Tuning a nanobody against an Acidithiobacillus DUF4168 protein

The starting design is a 120-residue nanobody: EVQLVESGGGLVQPGGSLRLSCTTSTSISRFSSNGWYRQAPGKQRELVASIRRSGLLVYADSMKGRFTISRDNARNTVFLEMNNLTTEDTAVYYCNARLRVEYVLTVDYWGQGTQVTVSS

Its target is a DUF4168 domain-containing protein from an unclassified Acidithiobacillus: MAFAAMSPSPGMQSGQGQPTQPSMQEPPAPSSVGHVNAQEMKNFAASVKEIQPINQHVQAIAANKSLSKEQKQEKVRSYGKQAMAILSEHHLTPDEYNSLIHKAETDPSFAKRANAEIQKIG

Here is the predicted structure of the unmutated complex.
Amino acid sequence: MAFAAMSPSPGMQSGQGQPTQPSMQEPPAPSSVGHVNAQEMKNFAASVKEIQPINQHVQAIAANKSLSKEQKQEKVRSYGKQAMAILSEHHLTPDEYNSLIHKAETDPSFAKRANAEIQKIG
Amino acid sequence: EVQLVESGGGLVQPGGSLRLSCTTSTSISRFSSNGWYRQAPGKQRELVASIRRSGLLVYADSMKGRFTISRDNARNTVFLEMNNLTTEDTAVYYCNARLRVEYVLTVDYWGQGTQVTVSS
């Protein structure tokens, strides 16, 4: 798994990507956030790794033409709750997670660190 | 349902230029980002260029200075201007749009791809 801002080969995962909400414009925090320590990086990497299959499910729901709009919303809402629980387990608020995701998407050196940590989890 | 349609691919000689277009079936302002990716035979799909809703641009290092991404929100279109092309740029180019849902989750939409072939 890789963030798009990093290397020439960002590692596309079967055409699936990072979670989004339509109402979100910019990440809440600017890239002026300094050092992310080793534990914070581990918490972030674990969250990214565990949310990846949830994104895969959400991607499949969005593409499923057999589901009504209401059925899609209900299923996606359920996966949203699971993602929130994962973040809580790793001591991240949604805002902190989104800020780190944004940093990984815009800062190549941070993305390289994050990808390296994600790869360690295997 | 979101649909992306690429156009502008084709056969071009080394040193040549192409302009790729991607039109979305819904307002482009809904997406957290839009981008172009490419996949050469036997290789993984890789980022070429991305533009965030904020206007922030990201380019893969190998495309720096040769490729330009831009968007026209009124026409729901994202462009990739490719200059000084080499045979190493031969690939299928895919348009991407990323939608954020449930605050922390994402859905990616992809076009069918357009072939770019650089050959003398």

All structures and effects on binding here are computed, not measured. Numbering runs sequentially along each chain, with no antibody scheme, and residues belong to the binder unless marked as the target's.

The nanobody lays its CDR3 loop across the target's helices. Y103 and V104 cover target M84 and P94, L105 nestles among target I54, N55, Y79 and A83, and the loop's backbone hydrogen-bonds to target N55, Q59 and N98. R98 and CDR2's R52 form salt bridges with target E105.

Problem. The first mutant carries S32T, R100K and L105G. S32 in CDR1 has no regular partner, R100 hydrogen-bonds to target N98, and L105 occupies its largely nonpolar patch. In which direction do these changes push predicted binding?

Solution. Sharply downward. The binder docks differently: T32 grazes target P94 and D95, K100 makes a backbone hydrogen bond with target N98, and G105 merely brushes target S9. Losing leucine's packing is a likely cause, though it is not tested alone.

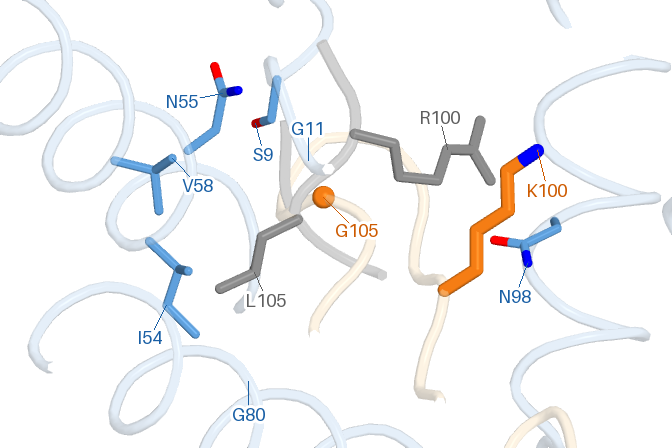
L105G and R100K near target I54, N55 and N98, with old side chains gray, new ones orange and target residues blue. These views use one predicted model apiece and draw its polar contacts as dashes; a bond that most other predictions lack is treated as absent in the text.

Problem. In CDR2, L56 grazes target T106 and V58 grazes target E105. Where is the L56M, V58F mutant predicted to land relative to the running best?

Solution. On par, so the starting design stays. In a shifted pose, M56 rests against target H102 while F58 still only skims target E105. Contacts come and go elsewhere with no evident net benefit.

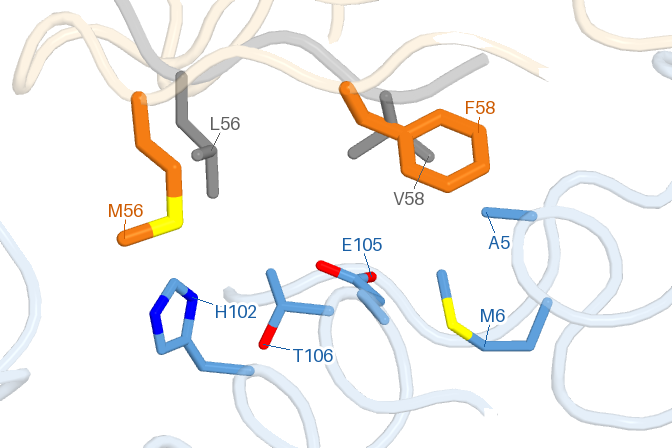
L56M and V58F beside target H102, E105 and T106.

Problem. R30 and S32 in CDR1 lack lasting contacts, while D108 in CDR3 has a backbone hydrogen bond to target Q59. Would the binder be expected to bind better or worse after R30N, S32D and D108N?

Solution. Better, and this becomes the running best. The pose moves, but N30 and D32 remain unengaged and N108 keeps the same bond. The contacts do not explain the gain.

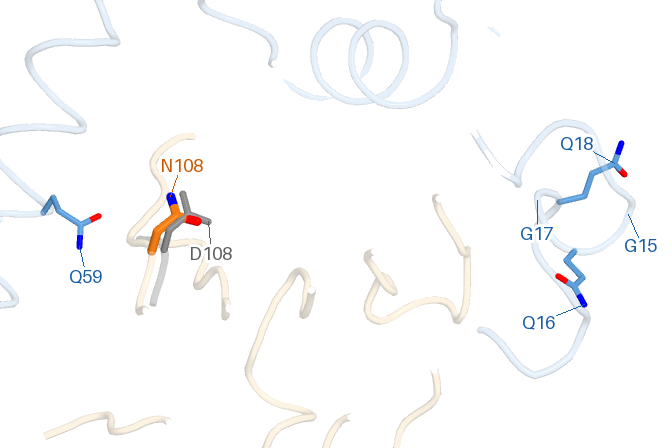
D108N near target Q59 and Q18.

Problem. In CDR3, E102 lies against target V76, R77 and G80, and Y109 brushes target A62. Are E102K and Y109D together predicted to be affinity-enhancing, affinity-reducing or affinity-neutral?

Solution. Strongly affinity-reducing. In a different pose, K102 keeps the same neighbors and D109 has no consistent partner. Placing a positive charge beside target R77 may be unfavorable, although Y109D could share the blame.

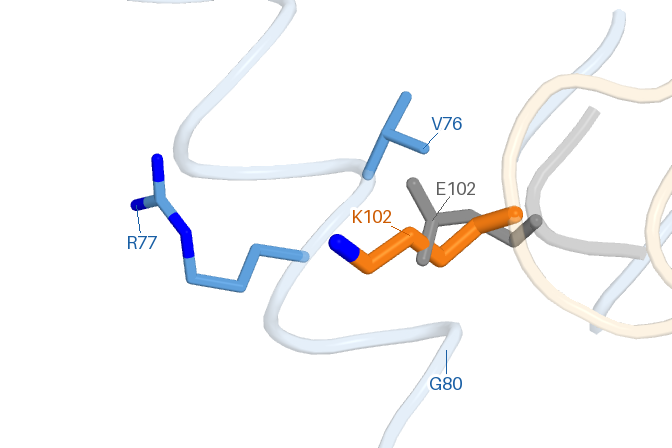
E102K against target V76, R77 and G80.

Problem. L56 now rests on target M12, and Y59, also in CDR2, skims target S9. How is modelled binding affected by L56V and Y59F?

Solution. It isn't, really, and neither is kept. The pose shifts, V56 grazes target T106, and F59 loses touch. These contacts with the target's loop region seem to count for little.

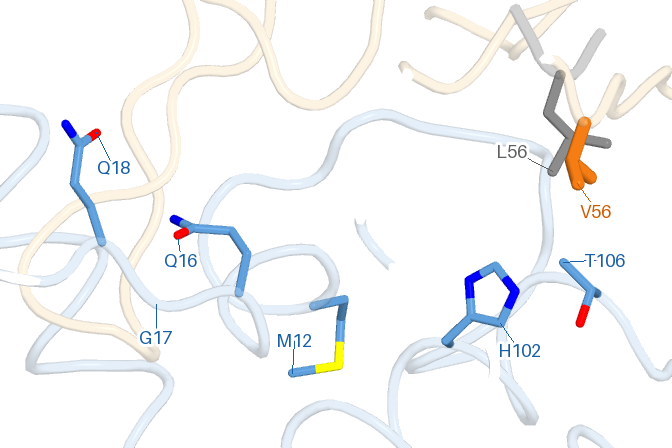
L56V near target M12, H102 and T106.

Problem. S33 in CDR1 has no stable contact, while R52 lies against target E105 and pairs with its charge. In which direction do S33K and R52F push predicted binding?

Solution. Upward, and both are carried forward. F52 covers target H102, E105 and T106, while K33 takes over the salt bridge. V58 also settles on target T106, and R100 gains a hydrogen bond to target N98. A broad aromatic ring plausibly suits this helix surface, but the two changes share the credit.

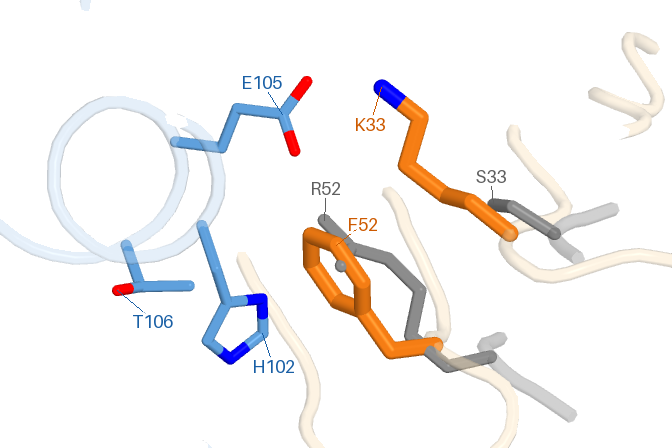
R52F and S33K beside target H102, E105 and T106.

Problem. G55 in CDR2 grazes target Q16, and L105 sits among target I54, Y79 and A83. Where is the G55Y, L105P mutant predicted to land relative to the running best?

Solution. Far below it. No reliable docking emerges, so there are no new contacts to read. Proline may distort CDR3 beside its backbone hydrogen bonds, or tyrosine may fit poorly where glycine allows flexibility.

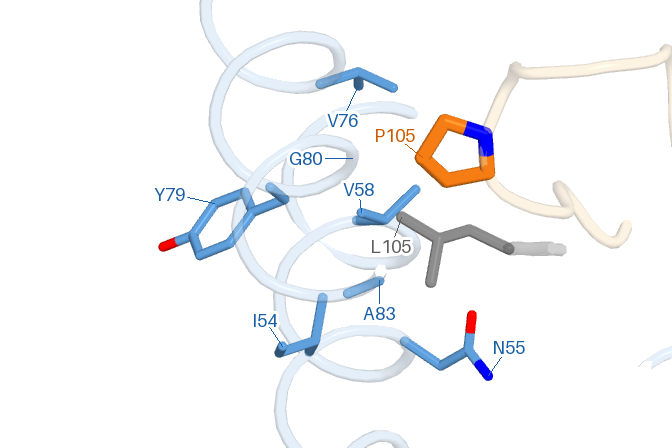
L105P, overlaid on the earlier pose, among target I54, Y79 and A83.

Problem. G55 still brushes target Q16, and L56 leans on target M12 and T106. Would the binder be expected to bind better or worse after G55Q and L56F?

Solution. Neither, it should be similar, and the running best stands. With the pose adjusted, Q55 reaches target Q25 and F56 retains target T106. Trading one loop contact for another apparently gains nothing.

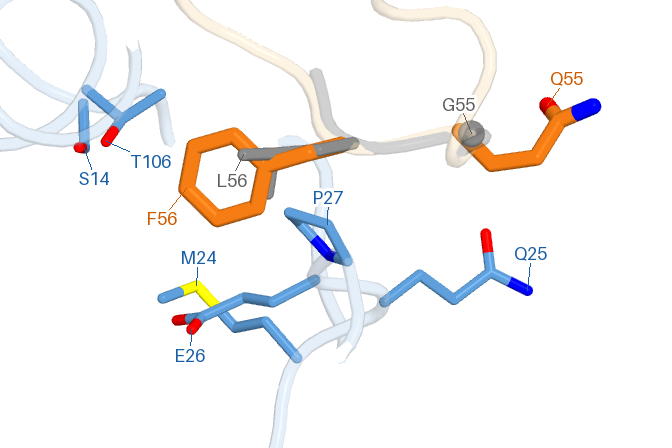
L56F and G55Q near target Q25 and T106, with the old binder overlaid on the new pose.

Problem. L56 touches target M12 and T106, L57 touches target M12 and G15, and the binder's own T106 in CDR3 has a backbone hydrogen bond to target N55. Are L56I, L57I and T106I predicted to enhance affinity, reduce it or be neutral?

Solution. Neutral, so none is kept. The pose shifts and I56 and I57 make only glancing contacts, while I106 keeps the backbone bond and adds packing on target N55. Losses and gains may cancel.

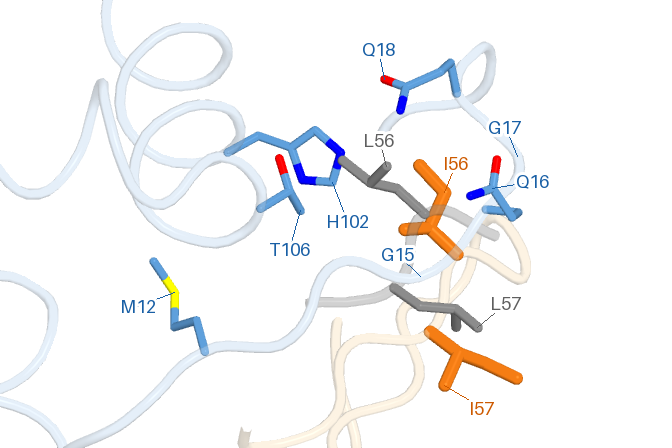
L57I and L56I near target M12, G15, H102 and T106.

Problem. F52 covers target H102, E105 and T106, and Y59 skims target M6, S7 and G11. How is computed binding affected by F52N and Y59R?

Solution. Negatively. N52 just brushes target H102, R59 finds no lasting partner, and the shifted CDR2 loses packing on target M6 and M12. Small, polar asparagine probably cannot replace the ring, though Y59R may contribute.

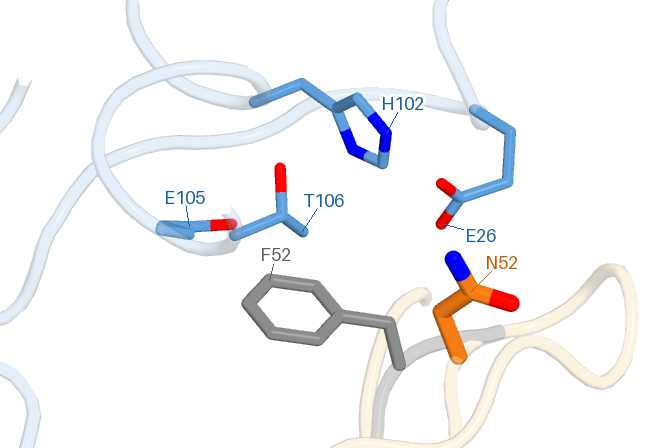
F52N beside target H102, E105 and T106.

Problem. L56 rests on target M12 and T106, and N108 has its backbone bond to target Q59. In which direction do L56I and N108D push predicted binding?

Solution. Nowhere; it stays put, as does the running best. I56 keeps target T106, and D108 keeps the bond. Among other rearrangements, K33 loses its salt bridge, which suggests that this pairing is dispensable.

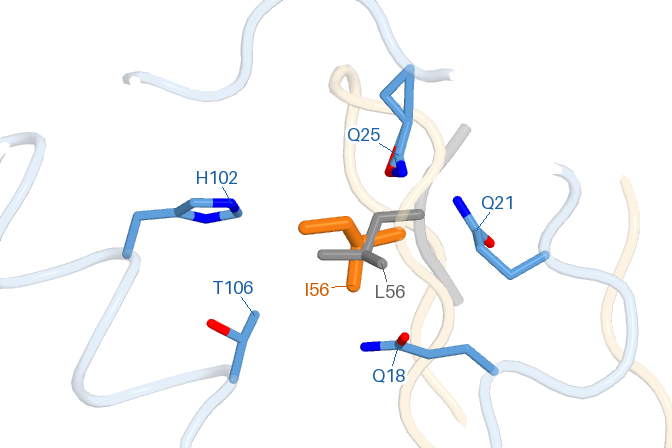
L56I near target H102 and T106, with the old binder overlaid on the new pose.

Problem. S54 in CDR2 grazes target Q16 and E26. Y103 lies on target M84 with a backbone bond to target N98, and L105 meets target I54, Y79 and A83. Where is the S54Y, Y103L, L105V mutant predicted to land relative to the running best?

Solution. On par, and it is set aside. Y54 touches and hydrogen-bonds to target H102, L103 keeps tyrosine's contacts and adds target P94, and V105 meets target I54, N55 and V58. Some packing elsewhere disappears as the pose shifts. Smaller hydrophobic residues seem tolerable in CDR3, unless Y54 masks a cost.

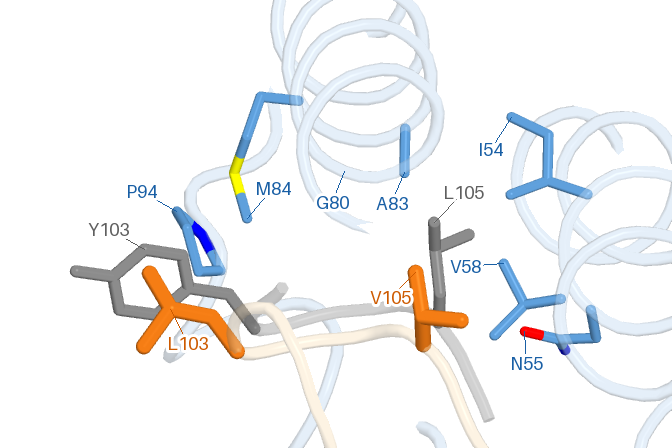
L105V and Y103L among target I54, N55, V58, M84 and P94.

Problem. S54 again grazes target Q16 and E26, and L56 leans on target M12 and T106. Would the binder be expected to bind better or worse after S54D and L56V?

Solution. Better, giving a new running best. D54 hydrogen-bonds to target H102, V56 retains target T106, and R100 adds packing against target N98. Aspartate is a compact acceptor for histidine and may be what helps, since L56V appears in an earlier neutral mutant. Neither change is isolated, however, and Y54 bonds to the same histidine without a net gain.

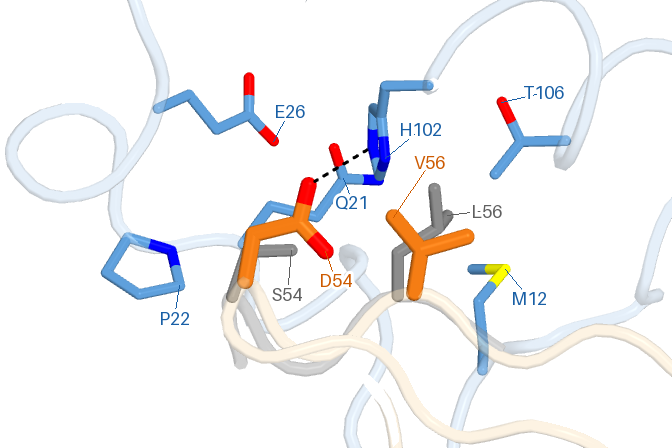
S54D and L56V near target E26, H102 and T106.

Problem. Y59 now rests on target S9, while R100 touches and hydrogen-bonds to target N98. How is modelled binding affected by Y59W and R100L?

Solution. Hardly at all, and neither is kept. W59 only skims target S9, and L100 disengages. Arginine's contacts here appear to be expendable.

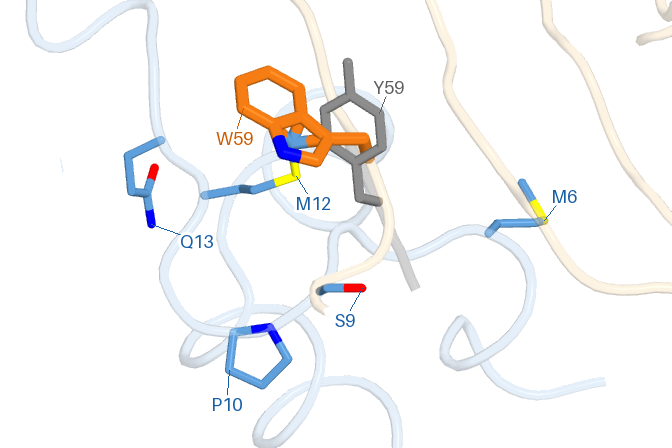
Y59W near target M6, S9 and P10.

Problem. F52 covers target H102, E105 and T106; E102 meets target V76, R77 and G80; and L105 meets target I54, Y79 and A83. Are F52V, E102T and L105P predicted to be affinity-enhancing, affinity-reducing or affinity-neutral?

Solution. Affinity-reducing, by a wide margin. V52 scarcely reaches its patch, T102 keeps only target V76, and P105 sits on target I54, V58 and A83. The shifted pose also loses hydrogen bonds to target H102 and S7. Thinner packing and proline's rigidity could both contribute.

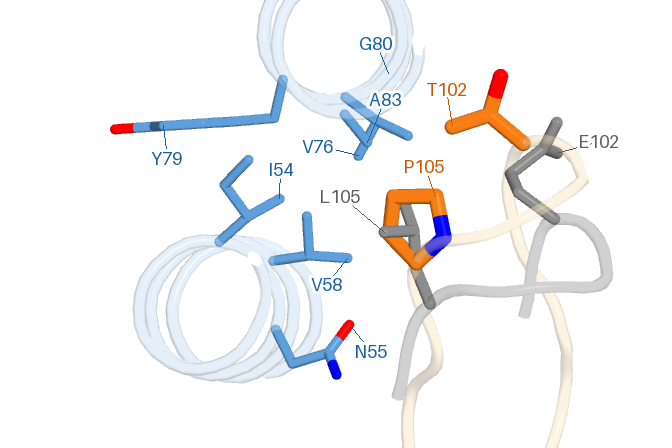
L105P and E102T among target I54, V58, V76 and A83.

Problem. F52 covers the same three residues, and R98 forms a salt bridge with target E105. In which direction do F52I and R98L push predicted binding?

Solution. Downward. I52 only brushes target H102 and T106, L98 loses the bridge, and the displaced binder gives up other contacts with target T106 and S7. Hydrophobicity alone may not replace the ring, but the lost charge pair could equally be responsible.

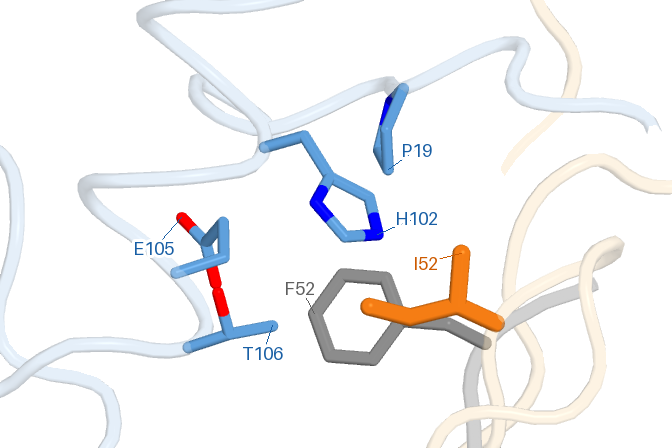
F52I beside target H102, E105 and T106.

Problem. L57 has a backbone hydrogen bond to target S9. Y103 covers target M84 and P94, hydrogen-bonds to target D95 and has its backbone bond to target N98. Where is the L57I, Y103L mutant predicted to land relative to the running best?

Solution. On par, so nothing is carried forward. I57 disengages, while L103 keeps everything except the bond to target D95. Packing and backbone probably matter more here than tyrosine's hydroxyl.

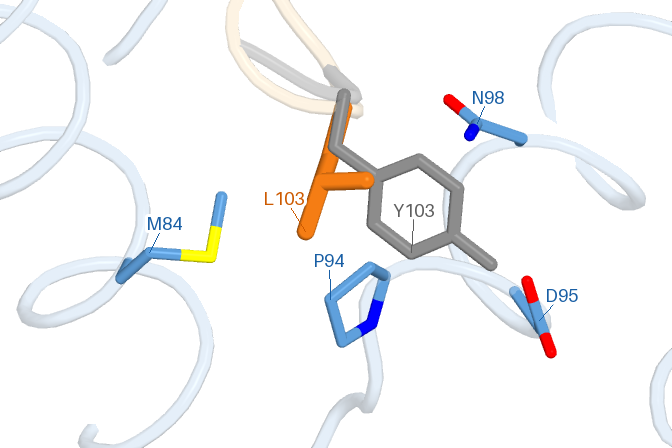
Y103L among target M84, P94, D95 and N98.

Problem. V56 rests on target T106, and L57 bonds to target S9. Would the binder be expected to bind better or worse after V56I and L57I?

Solution. Neither, and the running best stands. In a shifted pose, I56 holds target T106 and I57 lets go of target S9, again at no apparent cost.

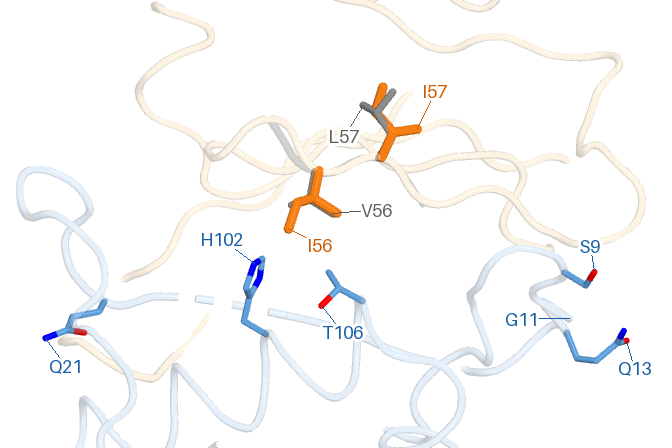
V56I and L57I near target S9, H102 and T106.

The overall best carries R30N, S32D, S33K, R52F, S54D, L56V and D108N, and is predicted to bind far better than the start: EVQLVESGGGLVQPGGSLRLSCTTSTSISNFDKNGWYRQAPGKQRELVASIFRDGVLVYADSMKGRFTISRDNARNTVFLEMNNLTTEDTAVYYCNARLRVEYVLTVNYWGQGTQVTVSS

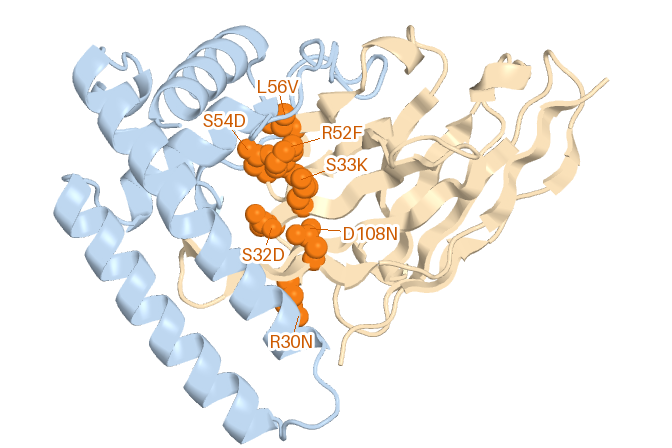
The final complex, with the target pale blue, the binder pale orange and side chains that differ from the start as orange spheres.

Against this target, the predictions favor a grip on two helical surfaces, although changes made in groups leave each position's role an inference. On the first, they favor hydrophobic side chains at binder positions 103 to 105, with tyrosine or leucine at 103 and leucine or valine at 105. They also favor keeping E102 beside target R77, along with CDR3's backbone bonds to target N55, Q59 and N98.

On the second, formed by target H102, E105 and T106, they favor phenylalanine at binder position 52, aspartate at 54, a nonpolar residue such as valine at 56, and arginine at 98. Binder positions 56, 57 and 59 look forgiving. The changes to avoid are those that recur or stand out in weaker predictions: glycine or proline at 105, charge reversal at 102, a smaller replacement for F52, and loss of the charge at 98.